# Side-chain choices in a nanobody against ribosomal protein eL33

The target was large ribosomal subunit protein eL33 from Thermoprotei.

Target sequence: MSEQQTKHIRGVIMGYRRGSNTQYNNQVLVKVFIEPKLVGTLVGAKVIASDRYGNVYRGKIIRIHSFNKSIAVVVFKPNIPGQMIGQLVTIIPRR

Starting nanobody, numbered sequentially along its chain: QVQLQESGGGLVQAGGSLRLSCAASGIGGRNYAMAWYRQTPGKQRERIAIIVDEELPFYVDSVKGRFTISRDDAKNTMYLQMNSLIPEDTAVYYCNLEIYSYYSSTNFWGRGTQVTVSS

Computed backbone of the complex, before any changes:
Amino acid sequence: MSEQQTKHIRGVIMGYRRGSNTQYNNQVLVKVFIEPKLVGTLVGAKVIASDRYGNVYRGKIIRIHSFNKSIAVVVFKPNIPGQMIGQLVTIIPRR
Amino acid sequence: QVQLQESGGGLVQAGGSLRLSCAASGIGGRNYAMAWYRQTPGKQRERIAIIVDEELPFYVDSVKGRFTISRDDAKNTMYLQMNSLIPEDTAVYYCNLEIYSYYSSTNFWGRGTQVTVSS
């Protein structure tokens, strides 16, 4: 086992989005494994995360938090529990 | 051609420390993430730590506070500092490299290095 190509984009859940005195519990930051120049093309993409028990969390990229760092804002339904921070996600572009 | 070489495994007494290294070659200037996985016989390989560019480390709960992942981008080398080792940490540790470009990625795996923690 040496080399596997994945046609889906991967990312990692970084944490919940926060304002100055507000935490947006339904919004998370995701580091996307994509070149910075391409991350803007992923607005509207579906995001899928699963835990080790088979529960599936579905989300959508609603905007780009940082173009230079390829960080997106994702809304999940249902909300991601805190133990999902650091877990990998699959990102499926709209097209 | 991408190549991965793990080193630093071995036998250590409980409470001790080890530092694993994974040197990568053949990446060129491409973007990548690196991770450590471990596997015990009869079980699936589990990711225990991942580090993405810009020093963004993440850990599973069982190693948080004891293990530290880091990377040296000048040498394309990832490290795992393992402190306060317990027998449950005994496993084969694998280096994983994910090179990503365009809308896809390619995963590469090292051969693994054995870590054995005696009581």
């Amino acid at each position: 086992m040496s080399e596997q190509q994945t046609k889906h984009i991967r990312g990692v859940i970084m944490g919940y989005r926060r304002g100055s005195n507000t935490q947006y519990n339904n919004q998370v930051l995701v580091k996307v494994f994509i070149e910075p120049k391409l991350v803007g093309t992923l607005v509207g993409a579906k995001v899928i995360a699963s835990d080790r028990y088979g529960n599936v969390y579905r989300g959508k990229i609603i905007r780009i938090h940082s173009f230079n760092k390829s960080i997106a804002v994702v809304v999940f339904k249902p909300n991601i529990p805190g133990q999902m921070i650091g877990q990998l996600v699959t990102i499926i572009p709209r097209r | 051609q991408v190549q991965l070489q793990e080193s630093g495994g071995g036998l250590v007494q409980a409470g001790g420390s080890l530092r694993l290294s994974c040197a990568a070659s053949g990446i060129g200037g491409r973007n990548y993430a690196m991770a450590w996985y471990r596997q015990t016989p009869g079980k699936q390989r589990e990711r225990i730590a991942i580090i993405v560019d810009e020093e963004l480390p993440f850990y599973v709960d069982s190693v948080k506070g004891r293990f530290t992942i880091s990377r040296d981008d000048a040498k394309n080398t990832m490290y795992l500092q393992m402190n306060s080792l317990i027998p449950e940490d005994t496993a084969v540790y694998y280096c994983n490299l994910e090179i990503y470009s365009y809308y896809s990625s390619t995963n590469f795996w090292g051969r693994g290095t054995q870590v054995t923690v005696s009581s």

All structures and binding effects described here were computed, and none was tested by experiment.

## CDR3 and CDR2 around target Phe33 and Glu35

The first candidate was p.Tyr100Arg + p.Asn107Val, both in CDR3. Tyr100 had rested on target Phe33 and Ile34, and Asn107 had shared a backbone hydrogen bond with target Gln4. The pair was predicted to weaken binding greatly. The nanobody could not be placed reliably, leaving no new contacts to interpret. Putting a charge against hydrophobic residues was a plausible cause, but neither substitution was isolated.

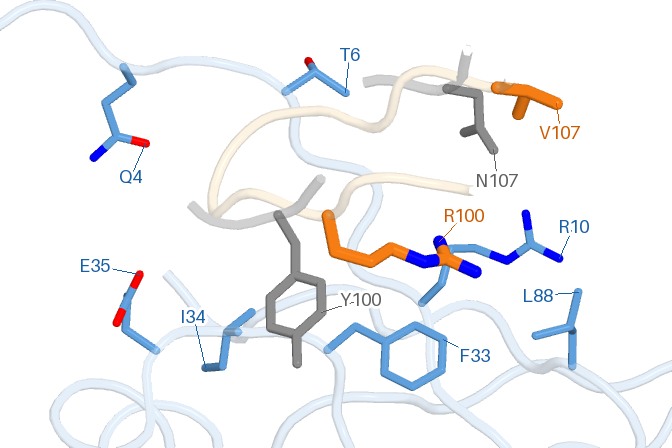
The p.Tyr100Arg + p.Asn107Val sites, with old side chains gray, new ones orange, and target residues including Gln4, Phe33 and Ile34 blue. Dashes in these pictures mark polar contacts in a single prediction; only those that persist from model to model count as bonds in the text.

Next, p.Ser101Gly removed a CDR3 serine that hydrogen-bonded to target Glu35. Computed binding went up, and this became the parent sequence. Gly101 bonded to that glutamate backbone to backbone, while binder Asn31 and Asn107 gained hydrogen bonds to target Glu35 and Thr6, respectively. Glycine's flexibility may have let the loop settle more comfortably.

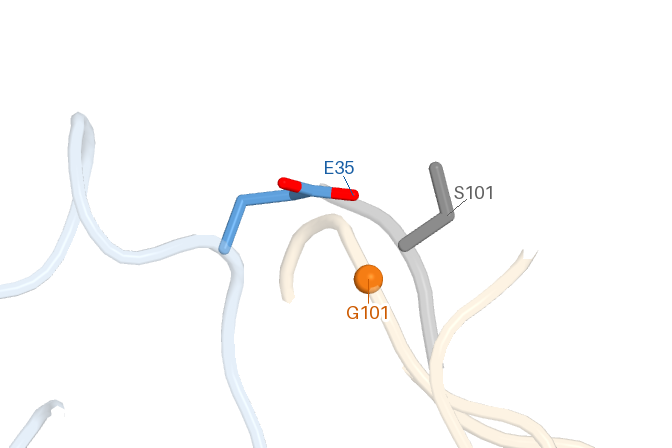
The p.Ser101Gly substitution beside target Glu35.

In CDR2, p.Ile50Thr replaced an isoleucine that only grazed target Phe33, Gly86 and Leu88. The candidate ranked lower. Threonine kept just the light touch on Gly86, and binder Arg47 and Leu56 lost contacts with target Gln87 and Met14, respectively. The larger, nonpolar isoleucine may have supported its neighbors.

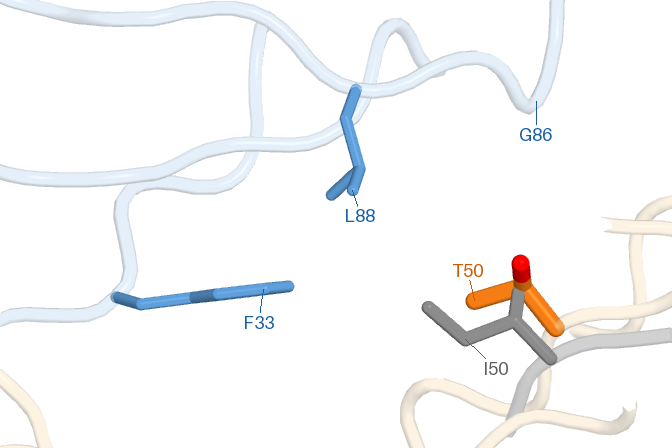
The p.Ile50Thr substitution with target Phe33, Gly86 and Leu88.

## The target's N-terminal strand and its surroundings

The substitution p.Ser105Thr added a methyl group to a CDR3 residue whose backbone paired with target Thr6. It was predicted to diminish binding. Thr105 kept the pairing and leaned on target Arg10, but binder Phe108 lost contact with target Met1. A branched side chain may have fitted poorly along this strand.

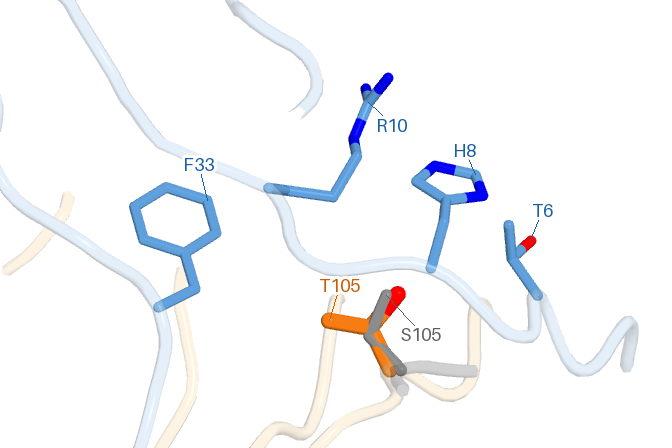
The p.Ser105Thr substitution with target Thr6, His8 and Arg10.

In p.Ala33Pro + p.Ser105Thr, the same change opposite target Thr6 was joined by one at CDR1 Ala33, which lay against target Phe33. Computed binding went down. Both contacts survived, and binder Arg30 gained a salt bridge to target Glu35, but binder Asn31 lost its bond there. Proline may have shifted CDR1, although threonine alone had already been unfavorable.

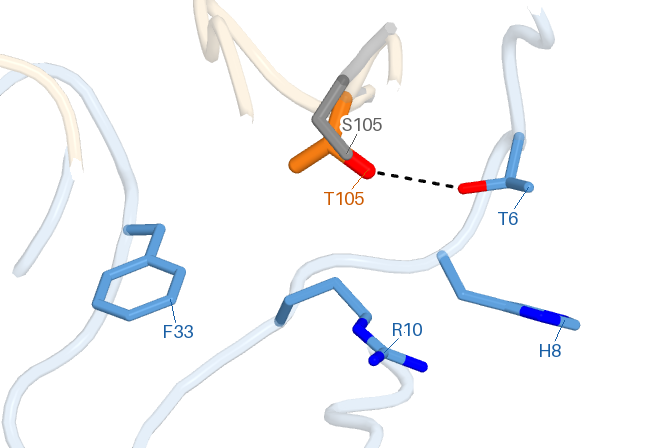
The p.Ser105Thr site of this pair, with target Thr6, His8, Arg10 and Phe33.

With p.Thr106Asp, an acid replaced a CDR3 threonine that touched target Glu3. This was expected to be a much weaker binder. Asp106 lay against target Gln5 instead, and despite gains elsewhere, binder Phe108 and Asn31 lost contacts with target Met1 and Glu35, respectively. Repulsion from target Glu3 could explain the shift.

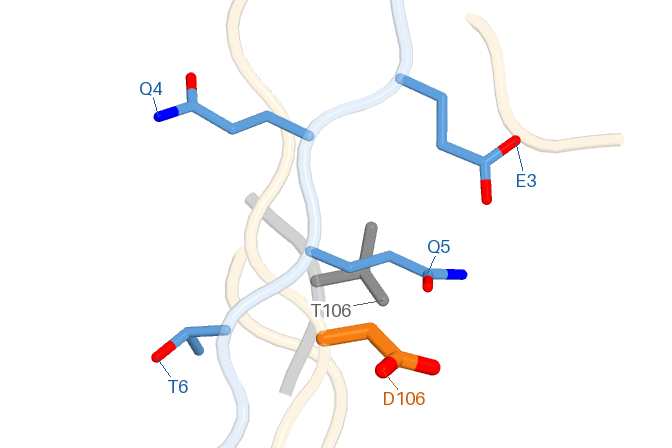
The p.Thr106Asp substitution along target Glu3 to Thr6.

## The CDR1 and CDR3 contact surfaces

The candidate p.Asn31Tyr + p.Tyr102Gly altered both loops. Asn31 had hydrogen-bonded to target Glu35, while Tyr102 had touched target Glu35 and Leu38 and bonded to target Lys37. The pair was predicted to strengthen binding and joined Gly101 in the parent sequence. Tyr31 covered target Glu35 and Pro36, and the Gly102 backbone bonded to the same glutamate. Binder Asp53 gained a salt bridge to target Lys31, and binder Tyr103 reached target Leu42. A ring in CDR1 may have complemented a more flexible CDR3, though the gain could not be divided between them.

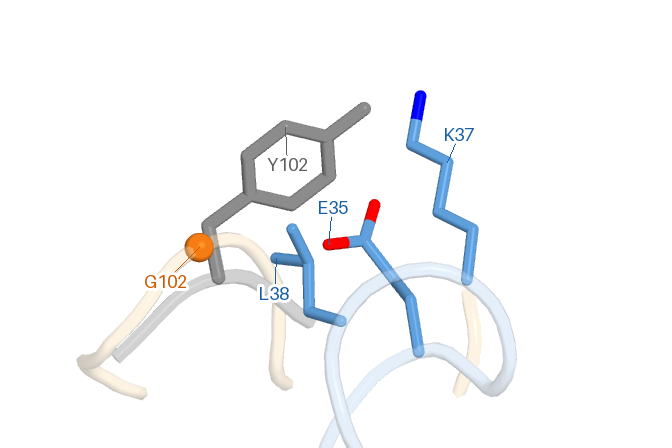
The p.Tyr102Gly site with target Glu35, Lys37 and Leu38.

On this new background, p.Ser105Thr again changed the serine paired with target Thr6. It ranked lower than the parent sequence. The backbone bond remained, and the contacts offered no explanation.

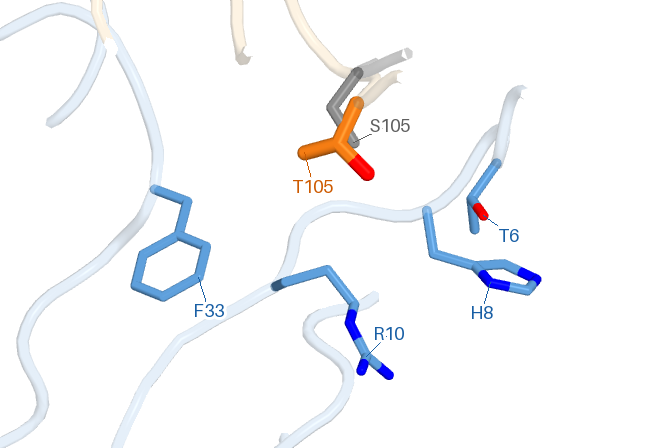
The p.Ser105Thr substitution near target Thr6, His8 and Arg10.

Then p.Tyr31Val removed the ring lying on target Glu35 and Pro36. Computed binding fell sharply. Val31 made no lasting contact, and neighboring binder Tyr32 engaged target Phe33 and Ile34, while packing on target Met14 and Glu3 was reduced. Valine was probably too short to replace the ring, allowing the loop to rearrange.

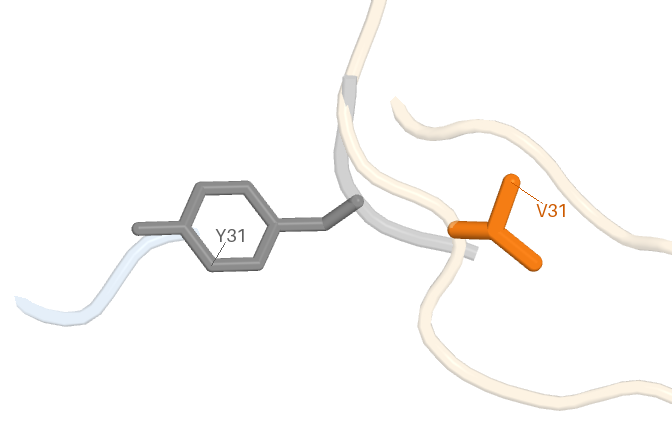
The p.Tyr31Val site, with the old binder overlaid on the new pose and no target residue near enough to draw.

The combination p.Ala33Pro + p.Ser105Thr returned, changing the residues facing target Phe33 and Thr6. It was predicted to diminish binding greatly. Both contacts persisted and Thr105 added a hydrogen bond to target Thr6, but binder Tyr31 came off target Glu35 and Pro36. Because threonine alone had cost less on this parent sequence, proline probably added harm by distorting CDR1.

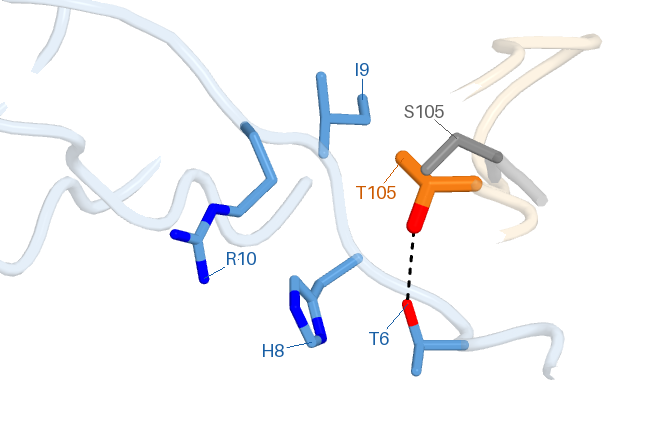
The p.Ser105Thr site of this pair, with target Thr6, His8, Ile9 and Arg10.

In p.Ala33Pro + p.Asn107Glu, the alanine on target Phe33 changed along with the asparagine bonded to target Gln4 and Thr6. A weaker binder was expected. Pro33 kept its contact, but Glu107 retained only the backbone bond to Gln4. Binder Asp53 lost its salt bridge, and binder Trp109 lost its backbone bond to target Ser2. Either substitution might have loosened these outlying contacts.

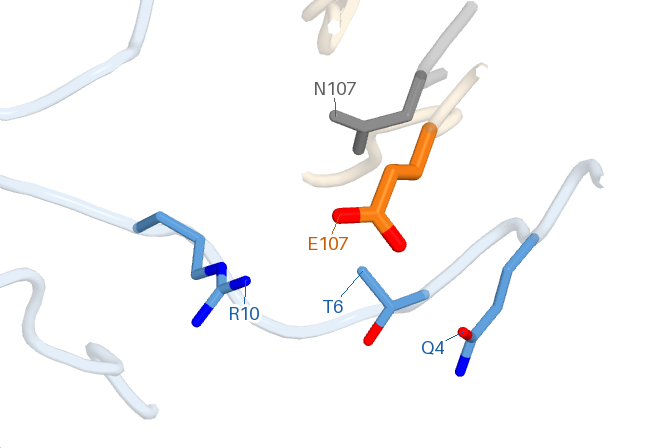
The p.Asn107Glu site with target Gln4, Thr6 and Arg10.

The substitution p.Tyr100Phe took the hydroxyl off the ring resting on target Phe33 and Ile34. It was predicted to weaken binding. Phenylalanine touched the same residues, so the contacts did not reveal why the hydroxyl mattered.

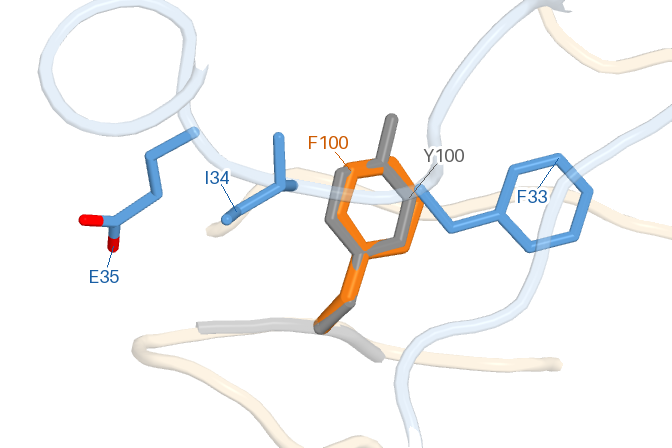
The p.Tyr100Phe substitution with target Phe33, Ile34 and Glu35.

With p.Tyr31Ile, a branched aliphatic side chain replaced the tyrosine on target Glu35 and Pro36. The candidate ranked far lower. Like valine, isoleucine found no stable partner, and binder Tyr32 moved onto target Phe33 and Ile34. Binder Tyr100 also lost its contact with target Phe33. Hydrophobicity alone seemed unable to replace the ring's reach and flat face.

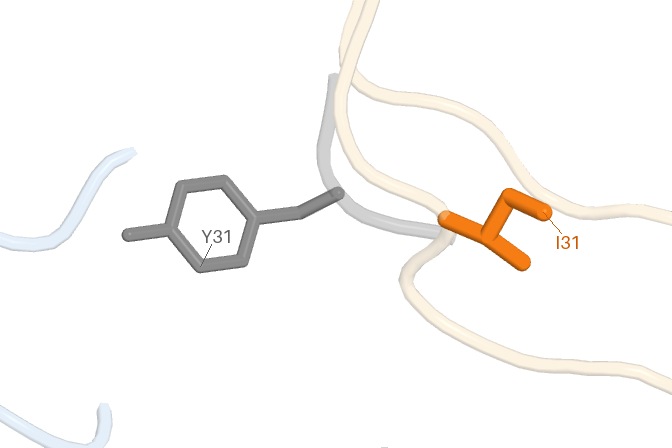
The p.Tyr31Ile site, with the old binder overlaid on the new pose and no target residue within drawing range.

## The edge of CDR2

The candidate p.Pro57Ile changed a residue with no persistent target contact. It was predicted to boost binding and was carried into the parent sequence. Ile57 had no stable partner either, so direct contacts did not explain the gain. Removing proline may have relaxed the backbone between binder Leu56 and Phe58, which both touched the target.

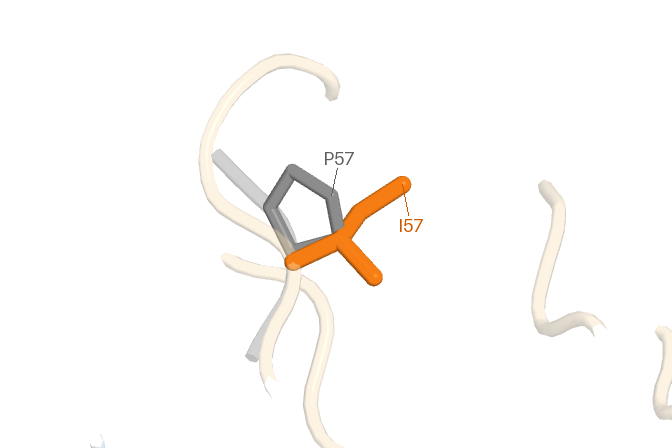
The p.Pro57Ile substitution, with no target residue close enough to show.

## Target Gln4 to Arg10 and the Glu35 loop

Next, p.Ser105His put a ring on the residue paired with target Thr6. Computed binding went down. His105 kept that pairing, touched target Thr6, His8 and Arg10, and hydrogen-bonded to the latter two. Binder Gly102 bonded to target Glu35 in place of binder Gly101, while binder Tyr103 and Phe108 lost target Leu38 and Met1, respectively. The extra bulk apparently bought local contacts at the expense of the wider CDR3 fit.

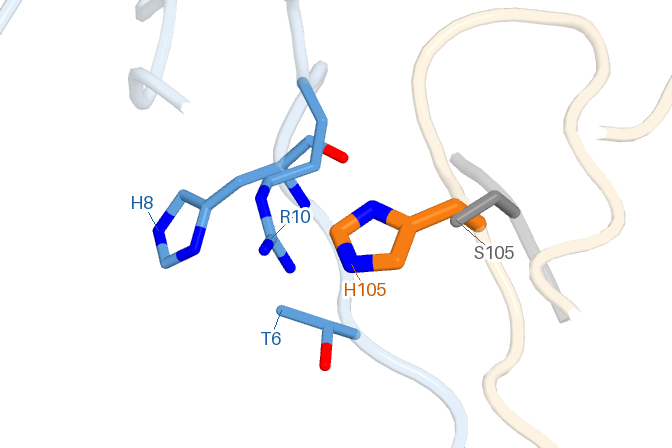
The p.Ser105His substitution with target Thr6, His8 and Arg10.

The pair p.Tyr31Lys + p.Ser105Thr replaced both the ring on target Glu35 and Pro36 and the serine opposite target Thr6. It ranked lower. Lys31 formed no lasting contact, despite the nearby acid. Thr105 switched its backbone pairing to target His8 and touched target Arg10, while binder Leu4 and Phe108 left target Met1. Both the missing ring and the shifted strand may have contributed.

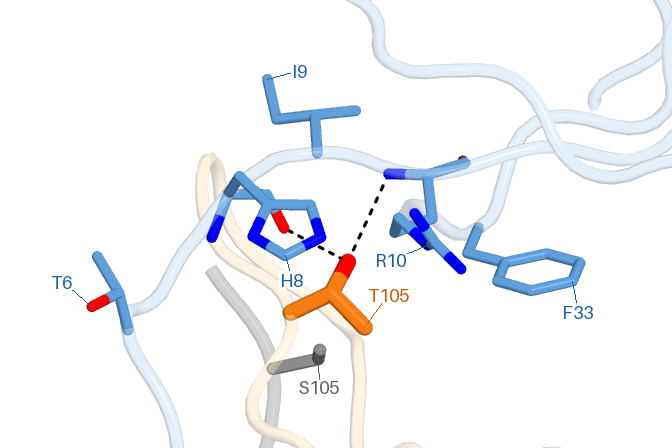
The p.Ser105Thr site with target Thr6, His8, Ile9, Arg10 and Phe33.

On its own, p.Asn107Glu replaced the asparagine bonded to target Gln4 and Thr6. Computed binding was essentially unchanged, and the parent sequence was kept. Glu107 formed salt bridges with target Lys7 and Arg10, but its backbone pairing moved to target Gln5, and binder Ser105 and Thr106 lost their strand contacts. Gains and losses plausibly canceled. This also pointed to proline as the liability in p.Ala33Pro + p.Asn107Glu, although the parent sequences differed.

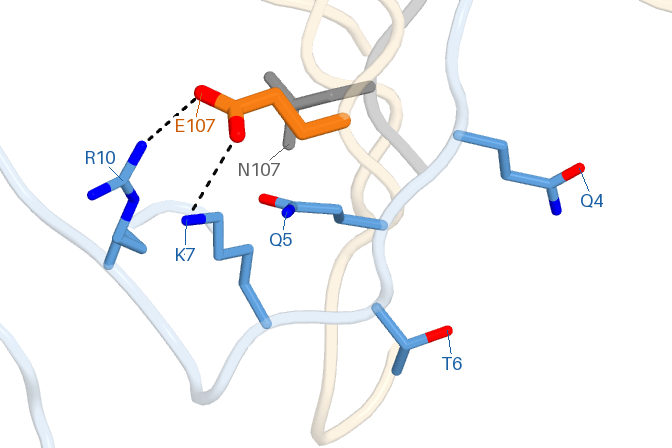
The p.Asn107Glu substitution with target Gln4 to Lys7 and Arg10.

## The interface as a whole

The best design carried p.Asn31Tyr + p.Pro57Ile + p.Ser101Gly + p.Tyr102Gly. It ranked far higher than the starting nanobody, and its interface was predicted with confidence.

Final sequence: QVQLQESGGGLVQAGGSLRLSCAASGIGGRYYAMAWYRQTPGKQRERIAIIVDEELIFYVDSVKGRFTISRDDAKNTMYLQMNSLIPEDTAVYYCNLEIYGGYSSTNFWGRGTQVTVSS

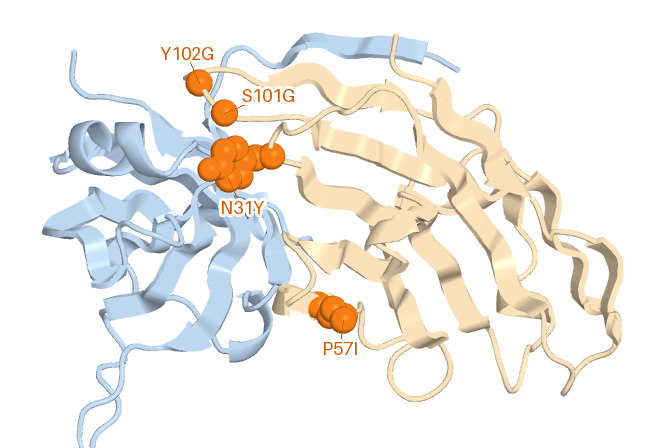
The final complex, with the target pale blue, the binder pale orange and side chains that differ from the start as orange spheres.

The predictions favored a binder that paired its backbone with the target's N-terminal strand through Ser105, Asn107 and Trp109. They also favored aromatic packing: binder Tyr31 on target Glu35 and Pro36, binder Tyr100 on target Phe33 and Ile34, and binder Tyr103 against the target helix bearing Leu38 and Leu42. Glycines at binder positions 101 and 102 suited the approach to target Glu35, the second tested only alongside Tyr31.

In CDR2, the preferred design kept nonpolar Val52, Leu56 and Phe58 over the target surface around Met14 and Lys31, with isoleucines at binder positions 50 and 57. Binder Asp53 and Glu98 supplied acidic partners for target Lys31 and Arg10.

The models argued against removing the binder's Tyr31 ring or Tyr100 hydroxyl, enlarging Ser105, or introducing Thr50, Asp106 and probably Pro33. Extra contacts at one position brought no predicted benefit when they disturbed the fit along the target strand.